Researcher: What is the target, and where is the site?

Modeller: It is a PucR family transcriptional regulator from an unclassified Paenibacillus, possibly just one domain. The site is mostly helical, with leucines and aromatic rings bordered by acidic and polar side chains. All structures and binding effects here come from prediction, not laboratory measurement.

Researcher: The target sequence is: MSIRQPAEDLNAFMAEVFEPLQPAKGQTGGLEETLMTYMACGGSAVQAAAALHIHINTLYQRIHKIEEILGMSLSNQEHLLHLQLVCYLKQTYRSS

The starting 84-residue minibinder is: NKKLRKAVRKIEKKLKKLFNRIIKKSKSKKKKKELRDLLARLIAAFRQVLKKIDKMSRDEIVKEIAKIIMKYFKKIKKVLKRKD

Folding the sequences together gives this model.
């Protein structure tokens, strides 16, 4: 029970994406949820903003921040596939 | 098609790097050998995806790669948990 290496190893793969998106101490989060929702909405900013109950400008600011933090671009097909994969893995773990 | 193939190869490369870090941190020669065998099997699984990738949708590729990742990280978990 105290050994987390196998779960941490899969989490290490996903954590490359999600750990940098965690809020700093004392700050509000939302970037991970934004990425997950954006991918679930097929990359539609309008639909993602509606689903998150935030203004579209806030959604764009969060997407831009996500790209900046990760050093990725959602218009890059390699980066997009990588982000789709880790979001799917996280959703699948949550469901099981 | 060709961009998707490159994307899959990049994911494979990231997983290889992660696997190699896990192998390097292991103190057991027996576990290192088992982990290297698992890495070889993961690489072989990615090669099968690449062979049929032109007949797969993006969604199918994501789901198939996710299946490979979950399968082999579960096997890594068993190796690392075992007490030698």
């Amino acid at each position: 029970m105290s050994i987390r290496q196998p779960a941490e190893d899969l989490n290490a793969f996903m954590a490359e994406v999600f750990e940098p998106l965690q809020p700093a101490k004392g700050q509000t989060g939302g970037l991970e949820e934004t990425l997950m929702t954006y991918m679930a909405c097929g990359g539609s900013a309008v639909q993602a903003a509606a689903a998150l109950h935030i203004h579209i400008n806030t959604l764009y600011q969060r997407i831009h921040k996500i790209e900046e933090i990760l050093g990725m671009s959602l218009s890059n097909q390699e980066h997009l596939l990588h982000l789709q994969l880790v979001c799917y893995l996280k959703q699948t773990y949550r469901s099981s | 098609n060709k961009k998707l193939r490159k994307a899959v190869r990049k994911i494979e490369k990231k997983l290889k790097k992660l696997f190699n870090r896990i192998i390097k941190k292991s103190k057991s020669k027996k576990k290192k050998k088992e982990l290297r065998d698992l890495l070889a099997r993961l690489i072989a699984a990615f090669r099968q995806v690449l062979k049929k990738i032109d007949k797969m949708s993006r969604d199918e590729i994501v789901k198939e790669i996710a299946k490979i990742i979950m399968k082999y990280f579960k096997k890594i978990k068993k190796v690392l948990k075992r007490k030698d």

Real talk, is R58S/K63F/M70L bad news for binding?

Modeller: Yes, predicted binding suffers greatly. In the binder's third helix, Arg58 hydrogen-bonds to target Gln77 and Gln84, Lys63 lies against Tyr88, and Met70 against Leu89 and Thr92. The variant has no reliable placement, so its contacts cannot explain the loss.

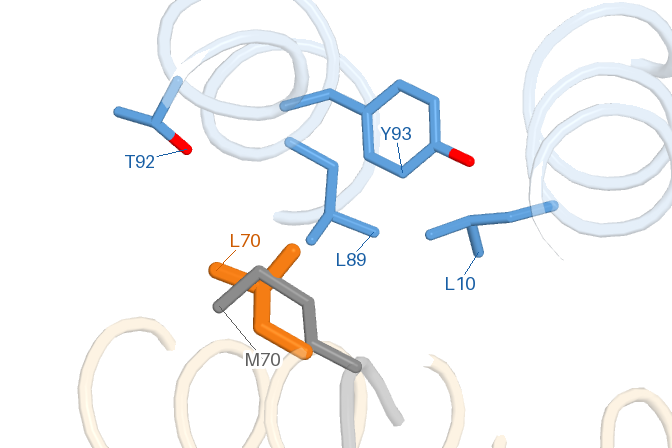
M70L near target Leu89, Thr92 and Tyr93, with the old side chain gray, the new one orange and target residues blue. Throughout, dashed lines are the polar contacts of just the one model drawn; the description keeps to bonds found in a majority of the models.

Researcher: Is V62W/K63Y an upgrade?

Modeller: No, a large predicted downgrade, with no dependable pose. Binder Val62 nestles among target Gln84, Leu85 and Tyr88. Tryptophan may be too bulky there, especially beside another new ring.

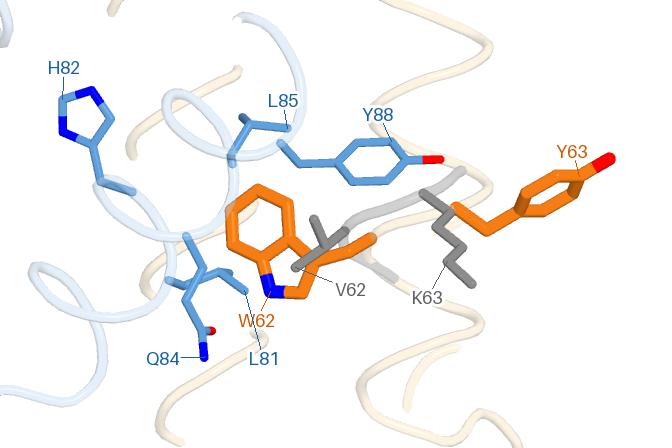
V62W/K63Y, overlaid on the earlier pose, near target Gln84, Leu85 and Tyr88.

Researcher: Would R58Y/K63F/I65M/F73Y bind more weakly than the working design, or more strongly?

Modeller: Much more weakly, most likely. Binder Ile65 ordinarily meets target Leu85, and Phe73 meets Asp9 and Leu10. With four substitutions and no settled pose, the cause stays open.

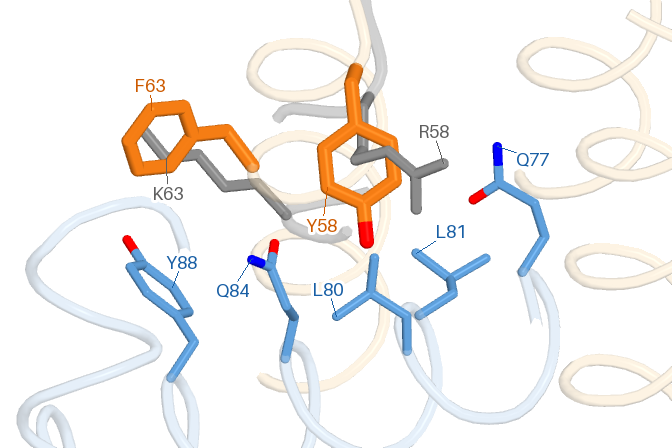
R58Y/K63F near target Gln77, Gln84 and Tyr88.

Researcher: In which direction does K14R/A66V push binding?

Modeller: Steeply downward in the prediction, leaving no trustworthy pose. Lys14, in the binder's first helix, forms a salt bridge with target Glu16 and touches His82, while Ala66 sits against Tyr88 and Leu89. Arginine keeps the charge, so its shape or crowding by valine may be responsible.

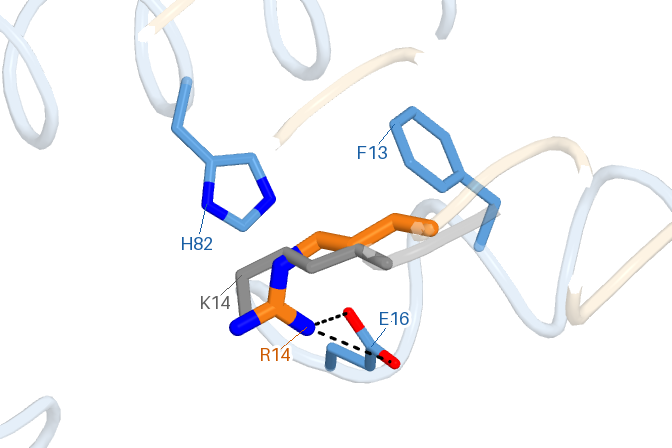
K14R near target Phe13, Glu16 and His82.

Researcher: True or false: A7F/V62L/F73Y would boost affinity.

Modeller: False; predicted affinity plunges and the placement becomes uncertain. Binder Ala7 lies against target Glu78 and Leu81. All three substitutions enlarge side chains already touching the target, which suggests overcrowding.

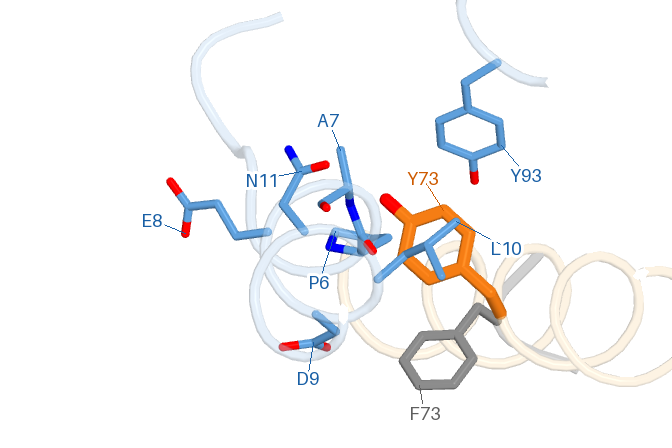
F73Y, overlaid on the earlier pose, near target Asp9 and Leu10.

Researcher: Is L4K/K81N bad news?

Modeller: Yes, modelled binding suffers. Binder Leu4 covers target Leu81, whereas lysine finds no steady partner, although binder Arg58 now reaches that leucine. Binder position 81 only grazes the target either way, so the lost hydrophobic contact is the likelier cause.

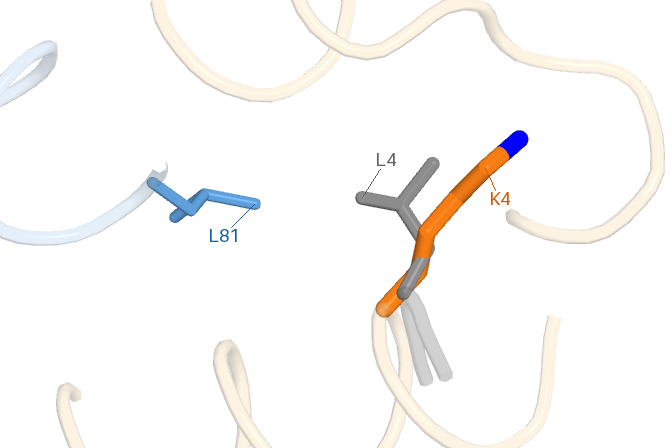
L4K near target Leu81.

Researcher: Is K14Q/L15Y/I22L/K77M an upgrade?

Modeller: No, a severe predicted downgrade, without a credible pose. Glutamine lacks the charge for target Glu16, which may matter. The other substitutions alter binder Leu15 against target Phe13, Ile22 against Asp9, and Lys77 against Pro6.

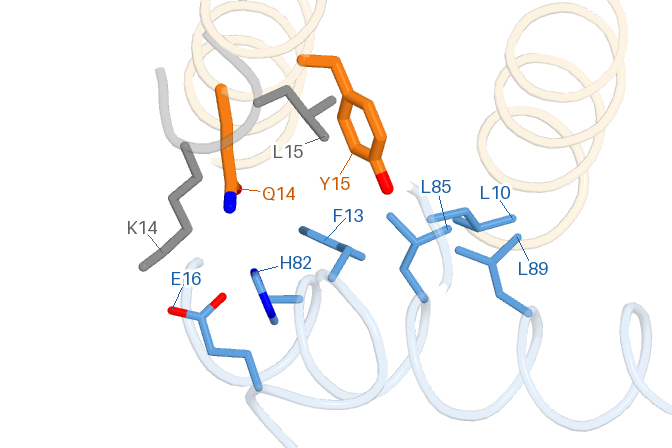
L15Y/K14Q near target Phe13, Glu16 and His82.

Researcher: Would K10T/M70I/K74D bind more weakly or more strongly?

Modeller: More strongly, the prediction says, and it becomes the working design. Binder Thr10 hydrogen-bonds to target Glu78, replacing a salt bridge. Ile70 keeps Leu89 and trades Thr92 for Tyr93, which the previously unengaged position 74 now brushes. Isoleucine may fit this hydrophobic patch better, but no substitution is isolated.

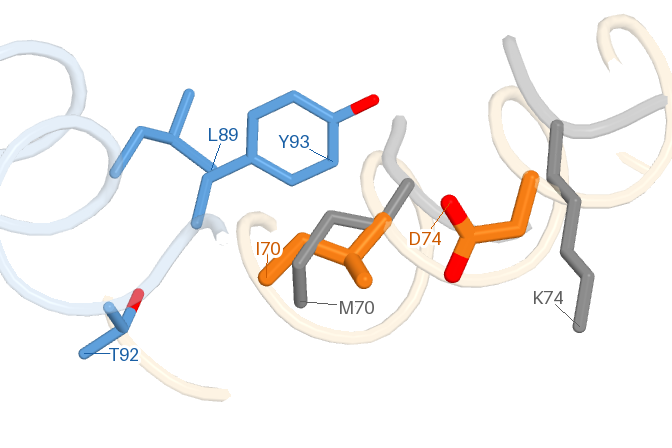
M70I/K74D near target Leu89, Thr92 and Tyr93.

Researcher: Which way does I11L/K14N/K63M/F73V push binding?

Modeller: Far downward, as modelled, with no clear placement. Binder Ile11 spans target Leu81 and Leu85, and leucine changes its branching. Asparagine cannot reproduce the salt bridge to Glu16, and valine offers Leu10 less surface than phenylalanine. Any of these could contribute.

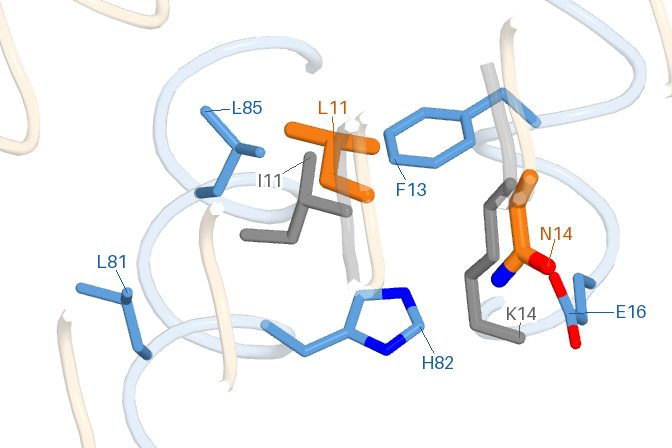
I11L/K14N, overlaid on the earlier pose, near target Glu16, Leu81 and Leu85.

Researcher: True or false: K25Y/R58Y would raise affinity.

Modeller: False; computed affinity drops sharply. Binder Tyr25 loses the lysine's salt bridge to target Glu8. Tyr58 exchanges hydrogen bonds with Gln77 and Gln84 for one to the Leu81 backbone, and lies against Leu81 and Gln84. Binder Ile61 loses Leu81, so the ring may be displacing useful packing.

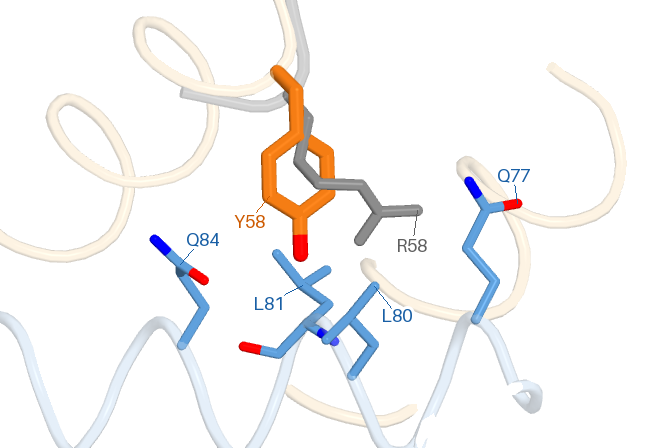
R58Y near target Gln77, Leu81 and Gln84.

Researcher: Is K14S/L18N/R58Y/A66V bad news?

Modeller: Yes, predicted binding suffers badly, and no firm pose emerges. The binder gives up its charge facing target Glu16 and shortens Leu18, which rests on Asp9. Tyr58 and Val66 recur from other weak candidates, though never alone.

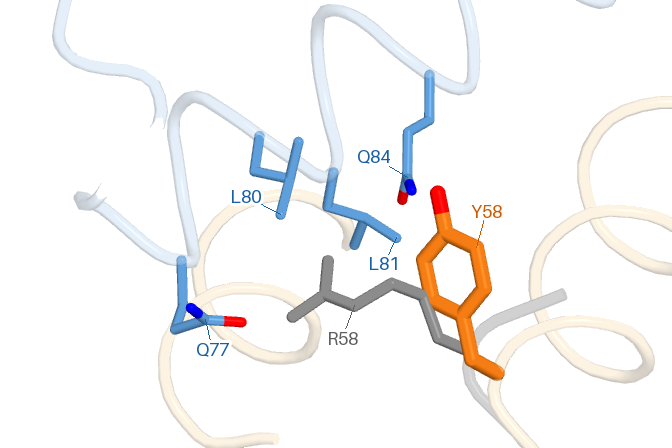
R58Y, overlaid on the earlier pose, near target Gln77, Leu81 and Gln84.

Researcher: Is L15S/R21P/I22L an upgrade?

Modeller: No, a major predicted downgrade. Binder Ser15 scarcely reaches target Phe13, although Leu18 picks up that ring. Leu22 only skims Asp9 where isoleucine rested on Glu8, and binder Ile69 loses Leu10. Pro21 drops a faint Glu8 contact and may also distort the first helix.

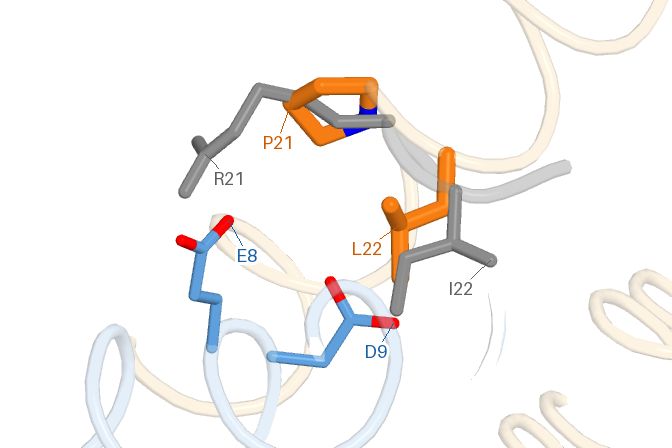
I22L/R21P near target Glu8 and Asp9.

Researcher: Would K3E/A7G bind more weakly or more strongly?

Modeller: More strongly, most likely, so both substitutions join the working design. Binder Glu3 keeps the contact with target Gln77 and adds a hydrogen bond to its backbone. Gly7 hardly touches Glu78 and Leu81, perhaps letting the helix settle closer. Binder Arg58 shifts its packing from Gln84 to Leu81, and Asp59 gains a hydrogen bond to Gln84.

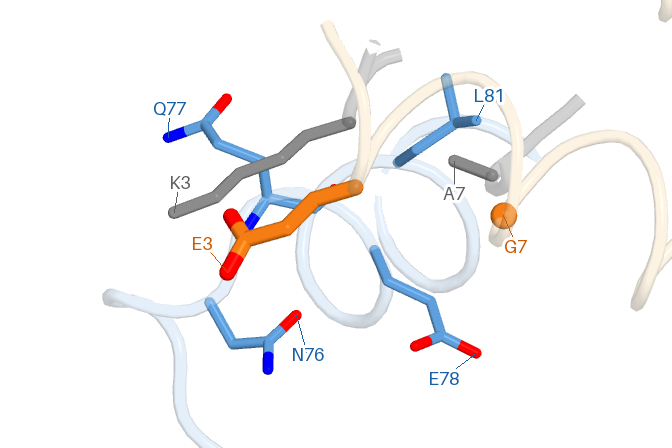
K3E/A7G near target Gln77, Glu78 and Leu81.

Researcher: In which direction does V8Y/K25Y/R58G/I70V push binding?

Modeller: Sharply downward in the prediction, with the pose unresolved. Glycine removes the binder side chain covering target Leu80 and Leu81, and valine shortens the one against Leu89. Tyr25 forfeits the charge facing Glu8, while Tyr8 adds bulk beside Leu81. Their effects cannot be separated.

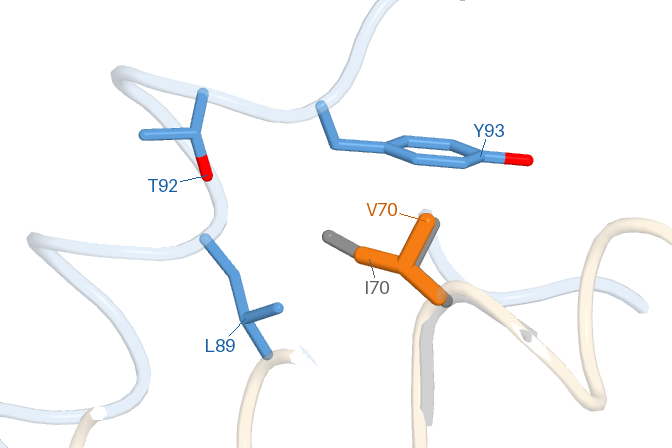
I70V, overlaid on the earlier pose, near target Leu89, Thr92 and Tyr93.

Researcher: True or false: K6R/G7R/R21Y would boost affinity.

Modeller: False; expected affinity falls a long way, with no convincing pose. Binder Arg6 retains the charge that pairs with target Glu78, and position 21 has no steady contact to lose. That points tentatively to Arg7 crowding Glu78 and Leu81.

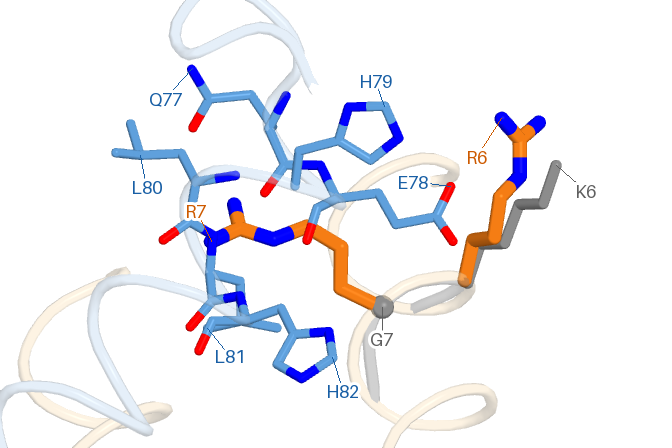
G7R/K6R, overlaid on the earlier pose, near target Glu78 and Leu81.

Researcher: Is N1S/K6R/I22R/R58L bad news?

Modeller: No, good news: predicted binding rises, and all four are kept. Binder Ser1 gains a hydrogen bond to target Gln77, and Arg6 preserves the Glu78 salt bridge. Arg22 pairs with both Glu8 and Asp9, while Lys25 lets go of Glu8. Leu58 surrenders arginine's hydrogen bonds but fits against Leu80, Leu81 and Gln84, plausibly suiting that largely hydrophobic patch. Elsewhere, binder Leu18 reaches Phe13, Asp74 pairs with Arg4, and Lys77 bonds to the Gln5 backbone. The credit cannot be divided.

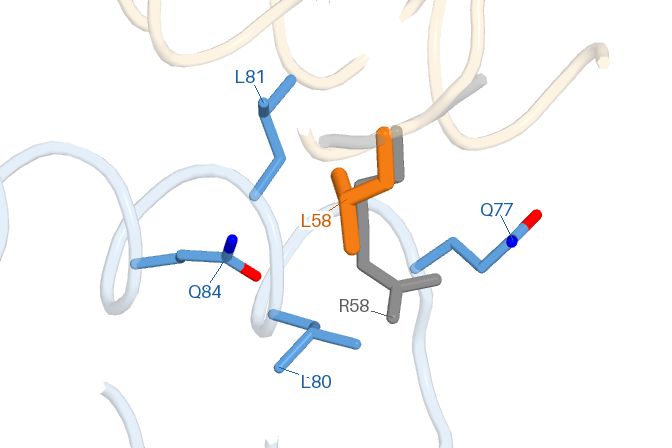
R58L near target Leu80, Leu81 and Gln84.

Researcher: Which design is best overall?

Modeller: That one, combining K10T/M70I/K74D, K3E/A7G and N1S/K6R/I22R/R58L. It is predicted to bind far better than the start, with a confidently modelled interface.

Its sequence is: SKELRRGVRTIEKKLKKLFNRRIKKSKSKKKKKELRDLLARLIAAFRQVLKKIDKMSLDEIVKEIAKIIIKYFDKIKKVLKRKD

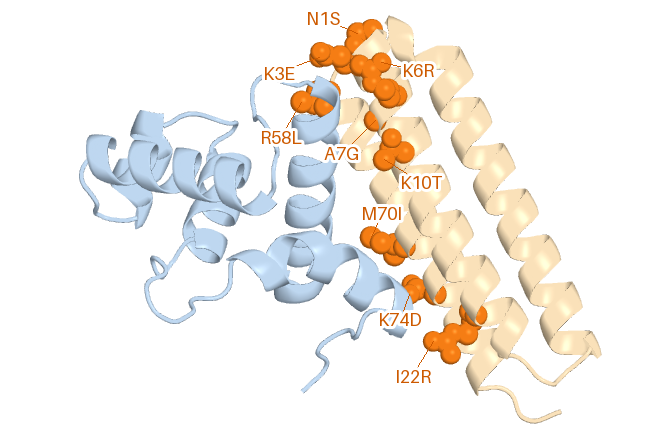
The final complex, with the target pale blue, the binder pale orange and side chains differing from the start as orange spheres.

Researcher: What does this target want from a binder?

Modeller: The predictions favor a closely fitted hydrophobic core. Binder Leu4, Ile11, Leu58, Ile61, Val62, Ile65, Ala66, Ile69 and Ile70 cover target Leu81, Leu85, Tyr88 and Leu89. Binder Leu15 and Leu18 meet target Phe13, and Phe73 meets Leu10.

Around that core they favor complementary charges: binder Arg6 for target Glu78, Lys14 for Glu16, Arg22 for Glu8 and Asp9, and Asp74 for Arg4. Binder Ser1, Glu3, Thr10 and Asp59 add hydrogen bonds to target Gln77, Glu78 and Gln84.

They disfavor bulk at binder positions 7, 62 and 66, rings at 58 and 63, polar replacements for Leu4 or Leu15, replacing Lys14, and proline within the first helix. Every candidate combines substitutions, so these single-position preferences remain inferences.